# Mutating a nanobody against a DUF3859 domain

Our target was a DUF3859 domain-containing protein from Psychromonas.

Target sequence: MAKKKPAIKMQTYGIYSHWDAKSKDLPQVKEFTTDIPAEIDIEFGFVINVKNARGKKAFYCIDHPNVHNKAGEPCEAFTGEVHITNNDWSFYLGDTIWAPIDDKCGPWRMTLELDGTIIADKTFNVFSGEPNTVTKQRFAYL

Starting nanobody, numbered sequentially along the chain: DVQLVESGGGLVQPGGSLRLSCAASESISNVLAMAWYRQGPGEQRELVAVINSDDSTYYADSVKGRFTISRDNAKNMVYLLMSNLRPEDTAVYYCNRKPRGPWGQGTQVTVSS

Folding the sequences together gives this model.
């Protein structure tokens, strides 16, 4: 019997419910958006479903803006691996905004890689102030 | 990949003090931040304290002046010194690495007469 190829679907993305330590469930999406307010405890990311990949490893990356270490240098993108435990696997990749707020603004790129191929790639714009559409109009002029 | 293990919780009387510890299985000298959260009975998890990569700190209003976060990079340890404890501080306390850190089992703090 021929081995099935992995099937990939991004189920949800955007702003999610607060994370609950007592629950094993995936967080509930509250809003489908890539425009994320820079507020403490905003939870954002995506849920991806991967079928037919039990036993493989996926590699994630969160590339975040402007966070600096004690020496004043930009911090590197955050990477890691996760084990795919079944053939109908759902996975939340995301983060919760923490203090200070102002160095969290900008693009947060979140990716998941399987077998050398990027299978999820989403960029969230973390912003302060007015919504993205209004801000875009105001900054379009010289 | 990284494991965080919280300890130091327990039963304490109102006005008492505890020091929570968080042991990391990997270096924490270059993380973006380390944080303490808590979740009380029937409550959502809340951010309590943060120590950022530049050593700046943040505290929730409910704990300002009573709690102190610190870290020892050489020992891969993060601490939360809690003083003047109140019954409202009763919760499971969790250490967390930013961004996207794992969550451990937590350590129970119970403030009760």
């Amino acid at each position: 019997m021929a081995k099935k190829k992995p099937a990939i679907k991004m189920q949800t993305y955007g702003i999610y419910s607060h994370w609950d330590a007592k629950s094993k469930d995936l967080p509930q999406v509250k809003e489908f958006t890539t425009d994320i307010p820079a507020e403490i405890d905003i939870e954002f990311g995506f849920v991806i479903n991967v079928k037919n990949a039990r036993g493989k490893k996926a590699f994630y990356c969160i590339d975040h803006p402007n966070v600096h270490n004690k020496a004043g240098e930009p911090c590197e993108a955050f990477t890691g691996e996760v084990h795919i435990t079944n053939n109908d696997w759902s996975f939340y990749l995301g983060d919760t905004i923490w203090a200070p707020i102002d160095d969290k603004c900008g693009p947060w790129r979140m990716t998941l890689e399987l077998d050398g191929t990027i299978i999820a790639d989403k960029t969230f714009n973390v912003f302060s102030g007015e919504p993205n559409t209004v801000t875009k109009q105001r900054f379009a002029y010289l | 990949d990284v494991q965080l293990v919280e300890s130091g919780g327990g039963l304490v009387q109102p006005g008492g003090s505890l020091r929570l510890s968080c042991a990391a299985s990997e270096s924490i000298s270059n993380v973006l931040a380390m944080a303490w959260y808590r979740q009380g009975p029937g409550e959502q998890r809340e951010l309590v304290a943060v120590i950022n990569s530049d050593d700046s700190t943040y505290y929730a209003d409910s704990v300002k002046g009573r709690f102190t976060i610190s870290r020892d990079n050489a020992k891969n340890m993060v601490y939360l010194l809690m003083s003047n404890l109140r019954p409202e501080d009763t919760a499971v306390y969790y250490c967390n690495r930013k961004p996207r850190g794992p969550w451990g089992q937590g350590t129970q703090v119970t403030v009760s007469s």

The structures and binding effects here are all computed estimates, which experiments would have to confirm.

## R100→Y

Given R100→Y, in CDR3, the nanobody was predicted to bind better, so this variant became the incumbent. The arginine had rested against target Y60, I62, F78 and L93 and hydrogen-bonded to the backbone of Y92. Tyrosine gave up Y92, traded F78 for F91, and kept its backbone bond to target D95. A neutral ring may suit this largely hydrophobic patch better than a charge does. But binder D1 also gained hydrogen bonds to target H83, and binder D54 met target K70, so the benefit need not have been local.

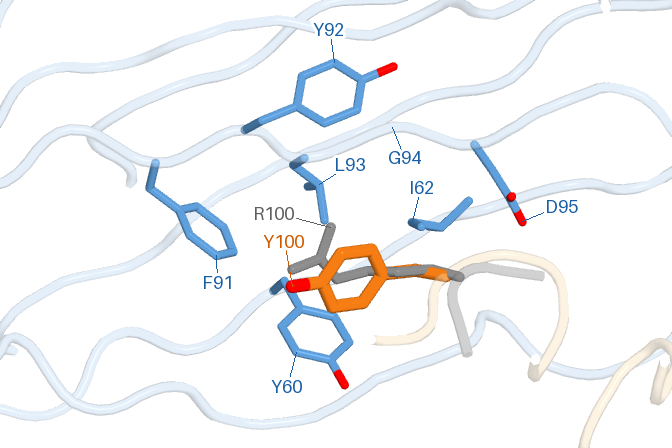
R100→Y, with the old side chain in gray, the new one in orange, and target residues including Y60, I62, F91 and L93 in blue. Dashes in these pictures mark polar contacts in a single prediction; the text follows the consensus of the predictions, so the two can differ.

## Y100→M

We tried Y100→M, and modelled binding dropped. Methionine made much the same contacts as tyrosine, with target F78 in place of F91. Farther off, binder D1 lost target H83, and binder P99 lost target W98. Being hydrophobic was apparently not enough at this position, and tyrosine stayed.

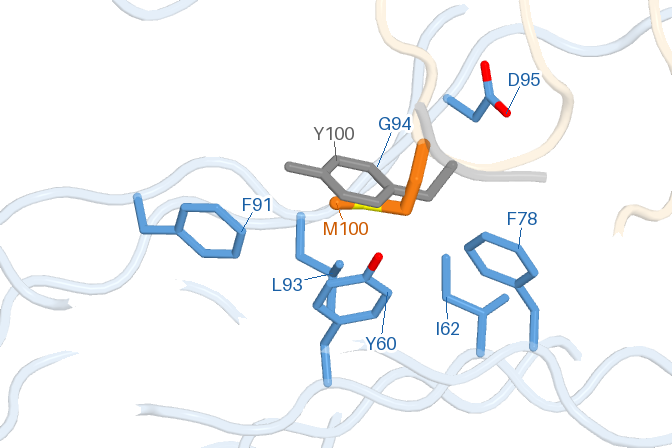
Y100→M beside target Y60, I62, F78, F91 and L93.

## N96→G/R97→V

The N96→G/R97→V variant was predicted to bind far less tightly than the incumbent. In CDR3, N96 had only grazed target D95, while R97 had hydrogen-bonded to target Y60 and lain against F78. Neither replacement held a steady contact. New framework interactions, including a salt bridge from binder R45 to target D41, did not compensate. I would suspect the lost arginine, although glycine could also have loosened the loop.

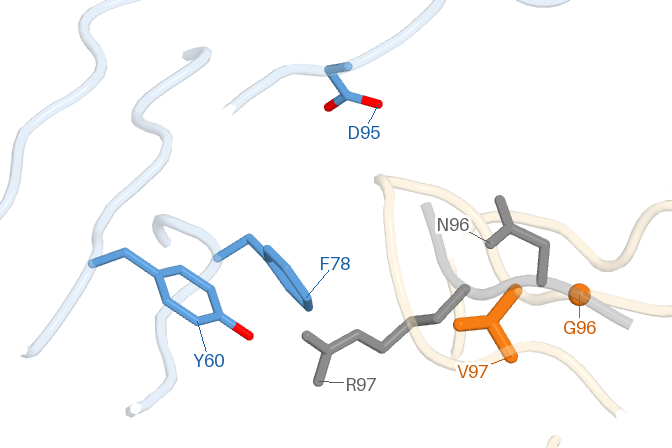
N96→G/R97→V with target Y60, F78 and D95.

## K98→T/Y100→V

With K98→T/Y100→V, the nanobody was expected to bind far worse, and it had no reliable placement on the target. Binder K98 had formed a salt bridge with target D95, hydrogen-bonded to T96 and leaned on W98. Threonine lacks both the charge and the reach of lysine, and valine cannot cover the surface that tyrosine did. Either CDR3 change could have been responsible.

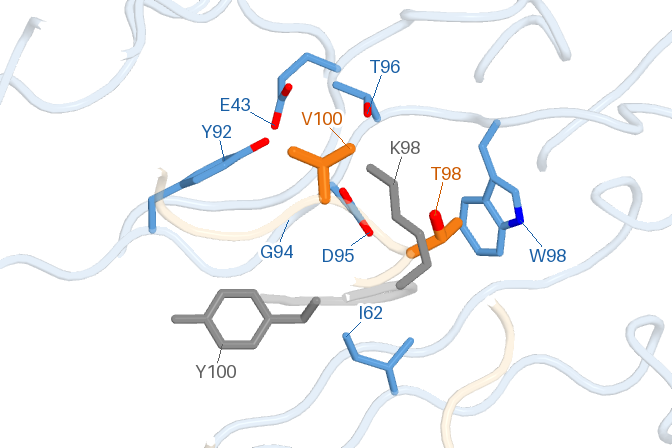
K98→T/Y100→V laid onto the incumbent's pose, near target I62, D95, T96 and W98.

## N52→L

On trying N52→L in CDR2, we saw computed binding fall steeply, with no trustworthy pose left. The asparagine had hydrogen-bonded to target W98. Leucine is similar in size, but its side chain cannot make that bond. So even beside a large aromatic residue, a polar partner seemed to matter.

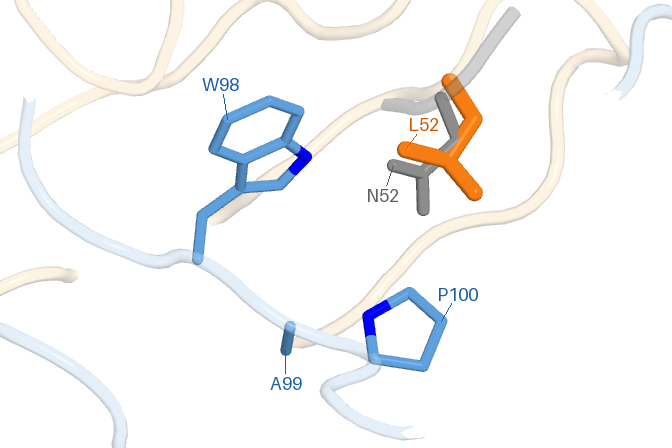
N52→L laid onto the incumbent's pose, with target W98, A99 and P100.

## S53→R/Y100→S

The S53→R/Y100→S variant bound more tightly than the incumbent in the prediction, and both mutations were carried forward. In CDR2, position 53 exchanged a hydrogen bond to the backbone of target H68 for packing against C75, a loop residue that arginine's long chain could reach. Serine at 100 shed all of tyrosine's packing and kept only the backbone bond to target D95.

Other contacts went too, including binder L32 against target C75, so the contacts do not readily explain the gain. We cannot credit either mutation alone, but in this combination a large side chain at 100 was dispensable.

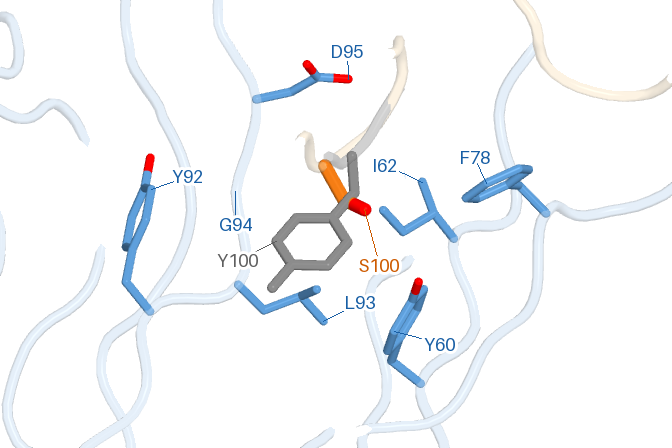
Y100→S with target Y60, I62, F78, L93 and D95.

## V31→R/P99→S

Once given V31→R/P99→S, the nanobody was predicted to bind much worse, and its position became uncertain. V31 in CDR1 and P99 in CDR3 had both sat against target F78, with the proline also touching I62. Putting a charged and a polar residue there plausibly spoiled a hydrophobic contact, though their separate effects are unknown.

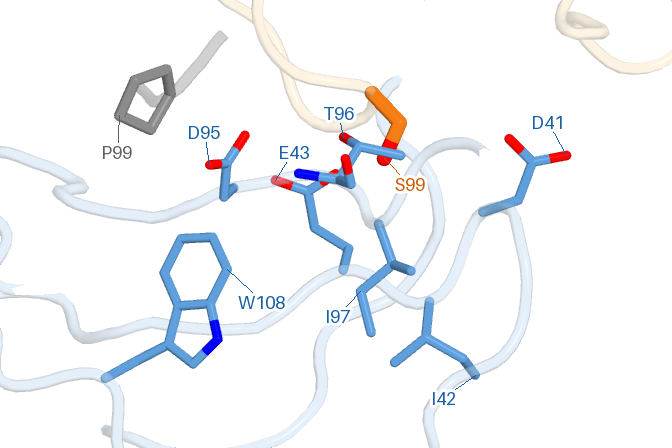
P99→S laid onto the incumbent's pose, near target D41, E43, D95 and W108.

## S100→N

We tried S100→N, and binding declined in the model. Asparagine kept the backbone bond to target D95, added hydrogen bonds to the backbone of G94, and touched I62 and L93. Meanwhile, binder D1 lost its bond to the side chain of target H83. The contacts give no clear reason for the decline, but notice that a better-connected residue did not make a better design. Serine stayed.

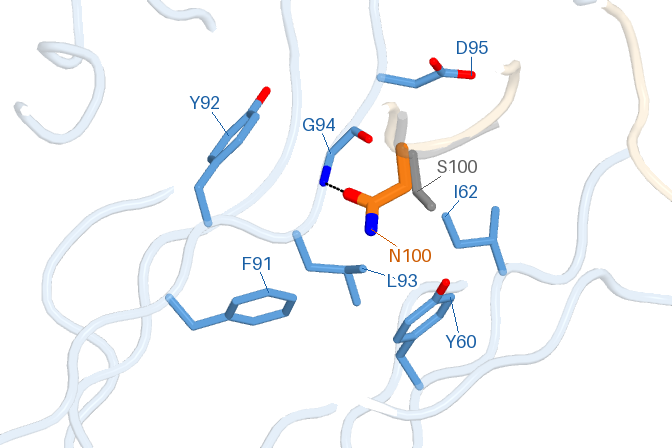
S100→N with target I62, L93, G94 and D95.

## V50→I

The V50→I variant was computed to bind far less tightly than the incumbent. Both side chains at this CDR2 position packed against target W98, but with isoleucine present, binder framework residue L47 lost its own contact with that tryptophan. That is little to explain so large an effect. Perhaps the extra methyl group disturbed a close fit around the ring.

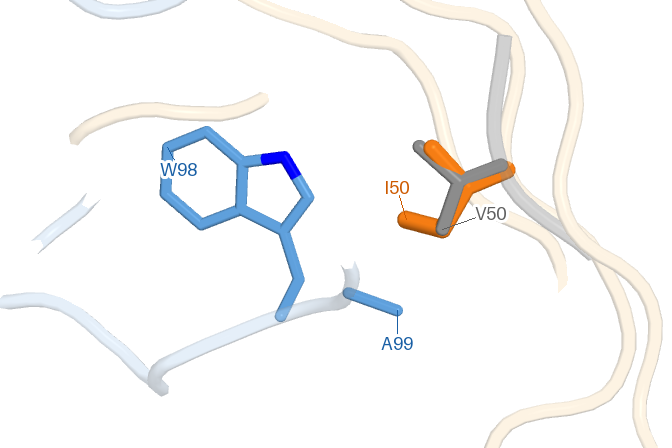
V50→I beside target W98 and A99.

## R53→N/R97→G

With R53→N/R97→G, the expected binding was far worse. Position 53 lost target C75, position 97 lost Y60 and F78, and neither shorter residue found a lasting partner. Binder D1 also let go of target V82 and H83, while new contacts, such as binder Y37 with target D41, failed to make up the difference. Once again, a large loss accompanied the removal of R97, though with another mutation alongside it.

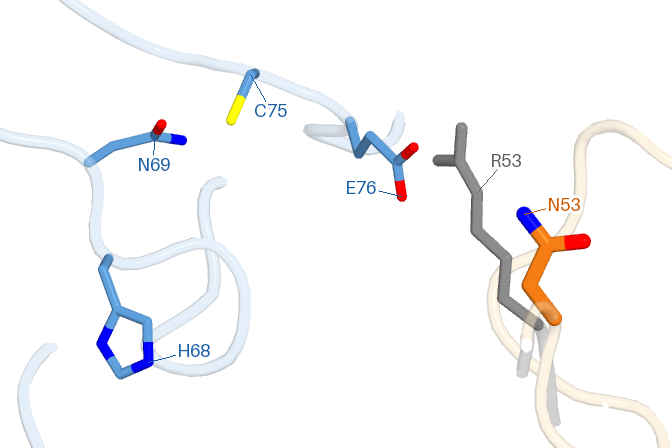
R53→N with target H68, N69, C75 and E76.

## P99→I/S100→K

When we tried P99→I/S100→K, modelled binding dropped sharply, and no dependable pose emerged. The proline had fitted against target I62 and F78, and the serine's backbone had bonded to D95. Isoleucine is hydrophobic but lacks proline's backbone constraint, while lysine brings a long, charged chain toward a mostly nonpolar patch. This variant could not separate the two effects.

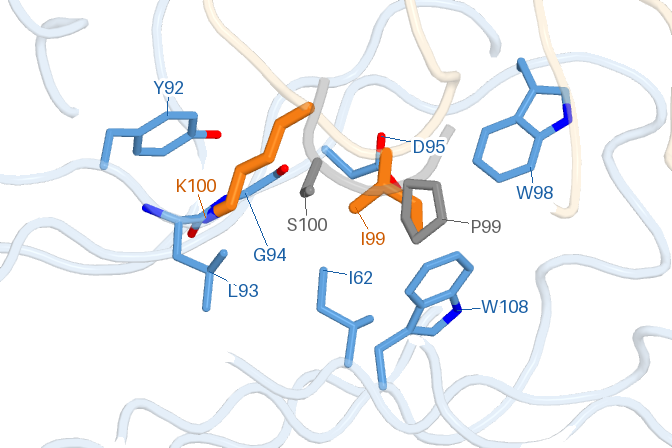
P99→I/S100→K laid onto the incumbent's pose, near target I62, L93, D95 and W98.

## V50→I/Y58→H

The V50→I/Y58→H variant was predicted to bind much more weakly than the incumbent, with no convincing placement. These CDR2 positions had contacted target W98 and A99, respectively. Histidine offers a smaller, more polar ring than tyrosine, but V50→I had already been very costly alone. We learned only that histidine did not rescue it.

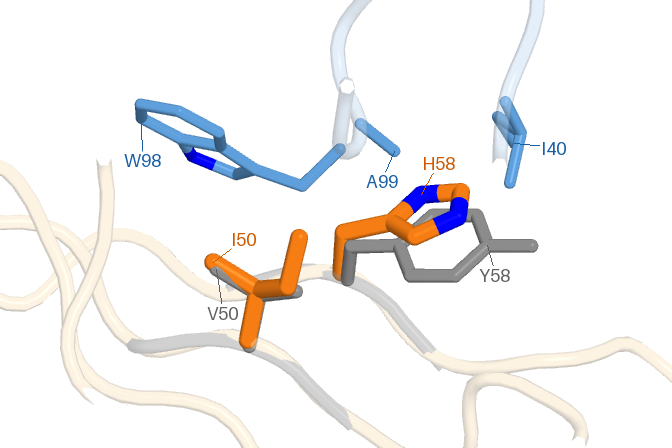
V50→I/Y58→H laid onto the incumbent's pose, with target I40, W98 and A99.

## D54→F

Given D54→F in CDR2, the nanobody was expected to bind far worse and could not be placed with confidence. The aspartate had only brushed target H68, N69 and K70, so lost contacts explain little. A bulky ring may fit poorly beside that polar loop, or aspartate may help shape the CDR2 turn.

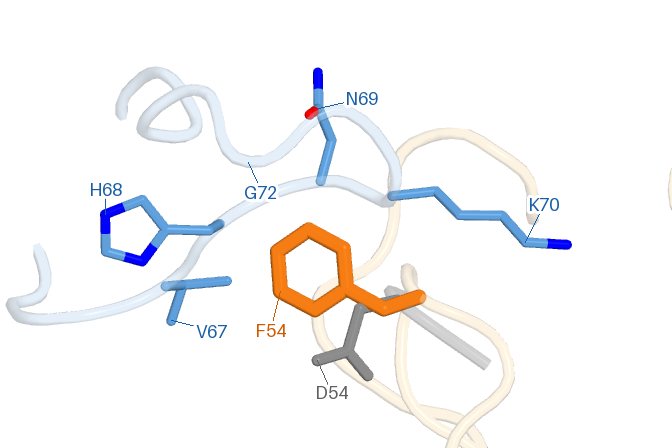
D54→F laid onto the incumbent's pose, beside target H68, N69 and K70.

## R97→I

We tried R97→I, and computed binding fell heavily, leaving the pose in doubt. Here the CDR3 arginine was changed on its own. It had both packed against target F78 and hydrogen-bonded to Y60, and isoleucine has neither the length nor the polar tip to do both. Together with the valine and glycine variants, this suggested that arginine's combination of the two mattered.

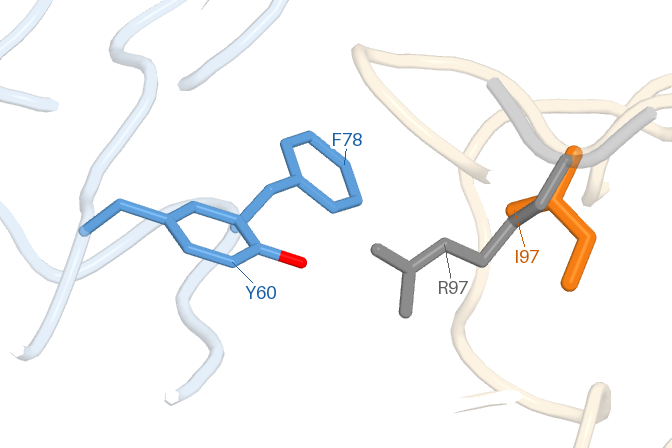
R97→I with target Y60 and F78.

## D54→L/P99→F

The D54→L/P99→F variant bound far less tightly than the incumbent, according to the prediction, and had no settled pose. Leucine removed the negative charge near target K70, while phenylalanine replaced the compact proline against target I62 and F78. Each position had featured in a large loss before, and either could account for this one.

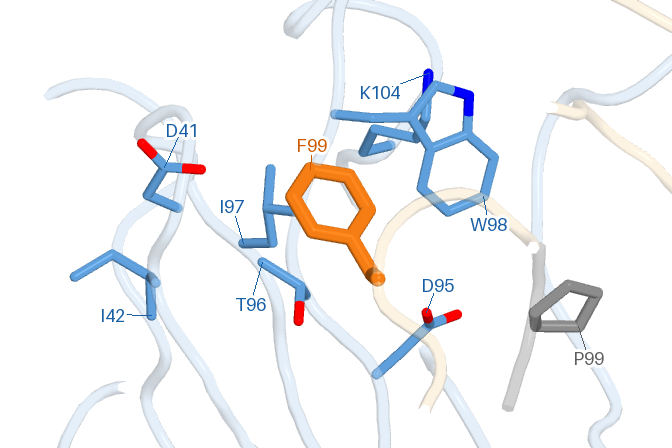
P99→F laid onto the incumbent's pose, near target D41, D95, I97 and W98.

## P99→I

With only P99→I, the nanobody was predicted to bind far worse, again without a credible pose. This mutation was therefore enough to produce a large loss without S100→K. Since serine, phenylalanine and isoleucine all appeared in poor variants, I would infer that proline supplied more than a nonpolar surface for target I62 and F78. Its ring probably also held CDR3 in shape.

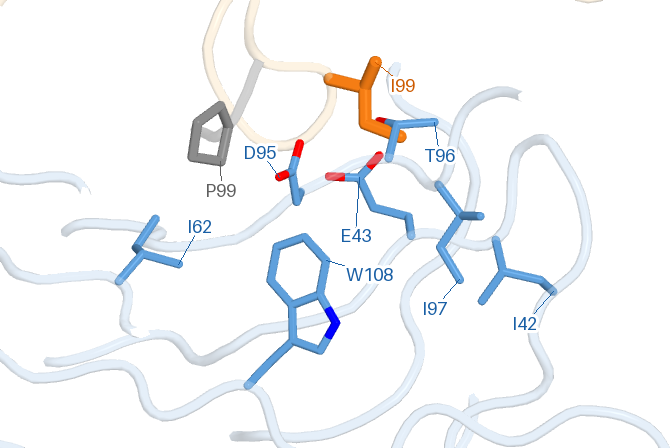
P99→I laid onto the incumbent's pose, near target I62, D95, I97 and W108.

## The resulting design and what the predictions favor

The best design overall came from the S53→R/Y100→S variant, and differed from the start by S53→R/R100→S. It was predicted to bind far better than the starting nanobody, with moderate confidence in the interface.

Final sequence: DVQLVESGGGLVQPGGSLRLSCAASESISNVLAMAWYRQGPGEQRELVAVINRDDSTYYADSVKGRFTISRDNAKNMVYLLMSNLRPEDTAVYYCNRKPSGPWGQGTQVTVSS

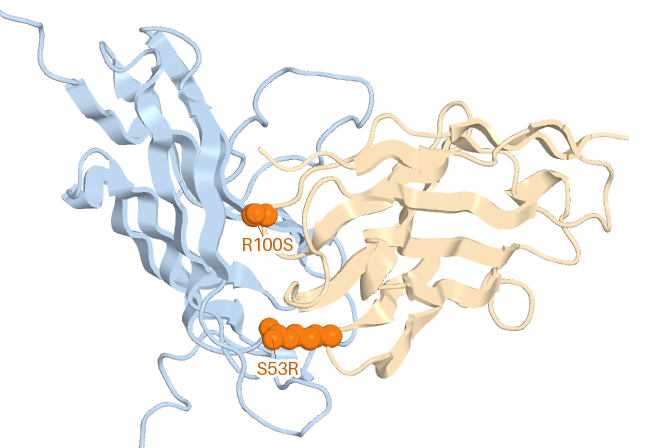
The whole final complex, with the target in pale blue, the binder in pale orange, and the side chains that differ from the start as orange spheres.

So what did this target want? The predictions favored a close fit around target W98, with binder L32, A33, L47, V50 and K98 packing against it and a polar N52 supplying a hydrogen bond. On the strands carrying target Y60, I62 and F78, they favored a long, hydrogen-bonding arginine at binder 97 and a rigid proline at 99, with V31 alongside. The evidence was most direct for V50, N52, R97 and P99, where single mutations were very costly.

Along the target's loop residues, the preferred design placed R53 against C75, kept a small acidic D54, and paired D55 with K70. At binder 100, the backbone bond to target D95 persisted across several side chains, and serine did best in partnership with R53. Binder D1, Y58, Y94 and W103 added contacts, but none was tested alone.

The predictions argued against extra bulk at 50, hydrophobic replacements for N52, D54 or R97, and giving up the proline at 99. They favored preserving those specific shapes and polar groups over simply adding contacts.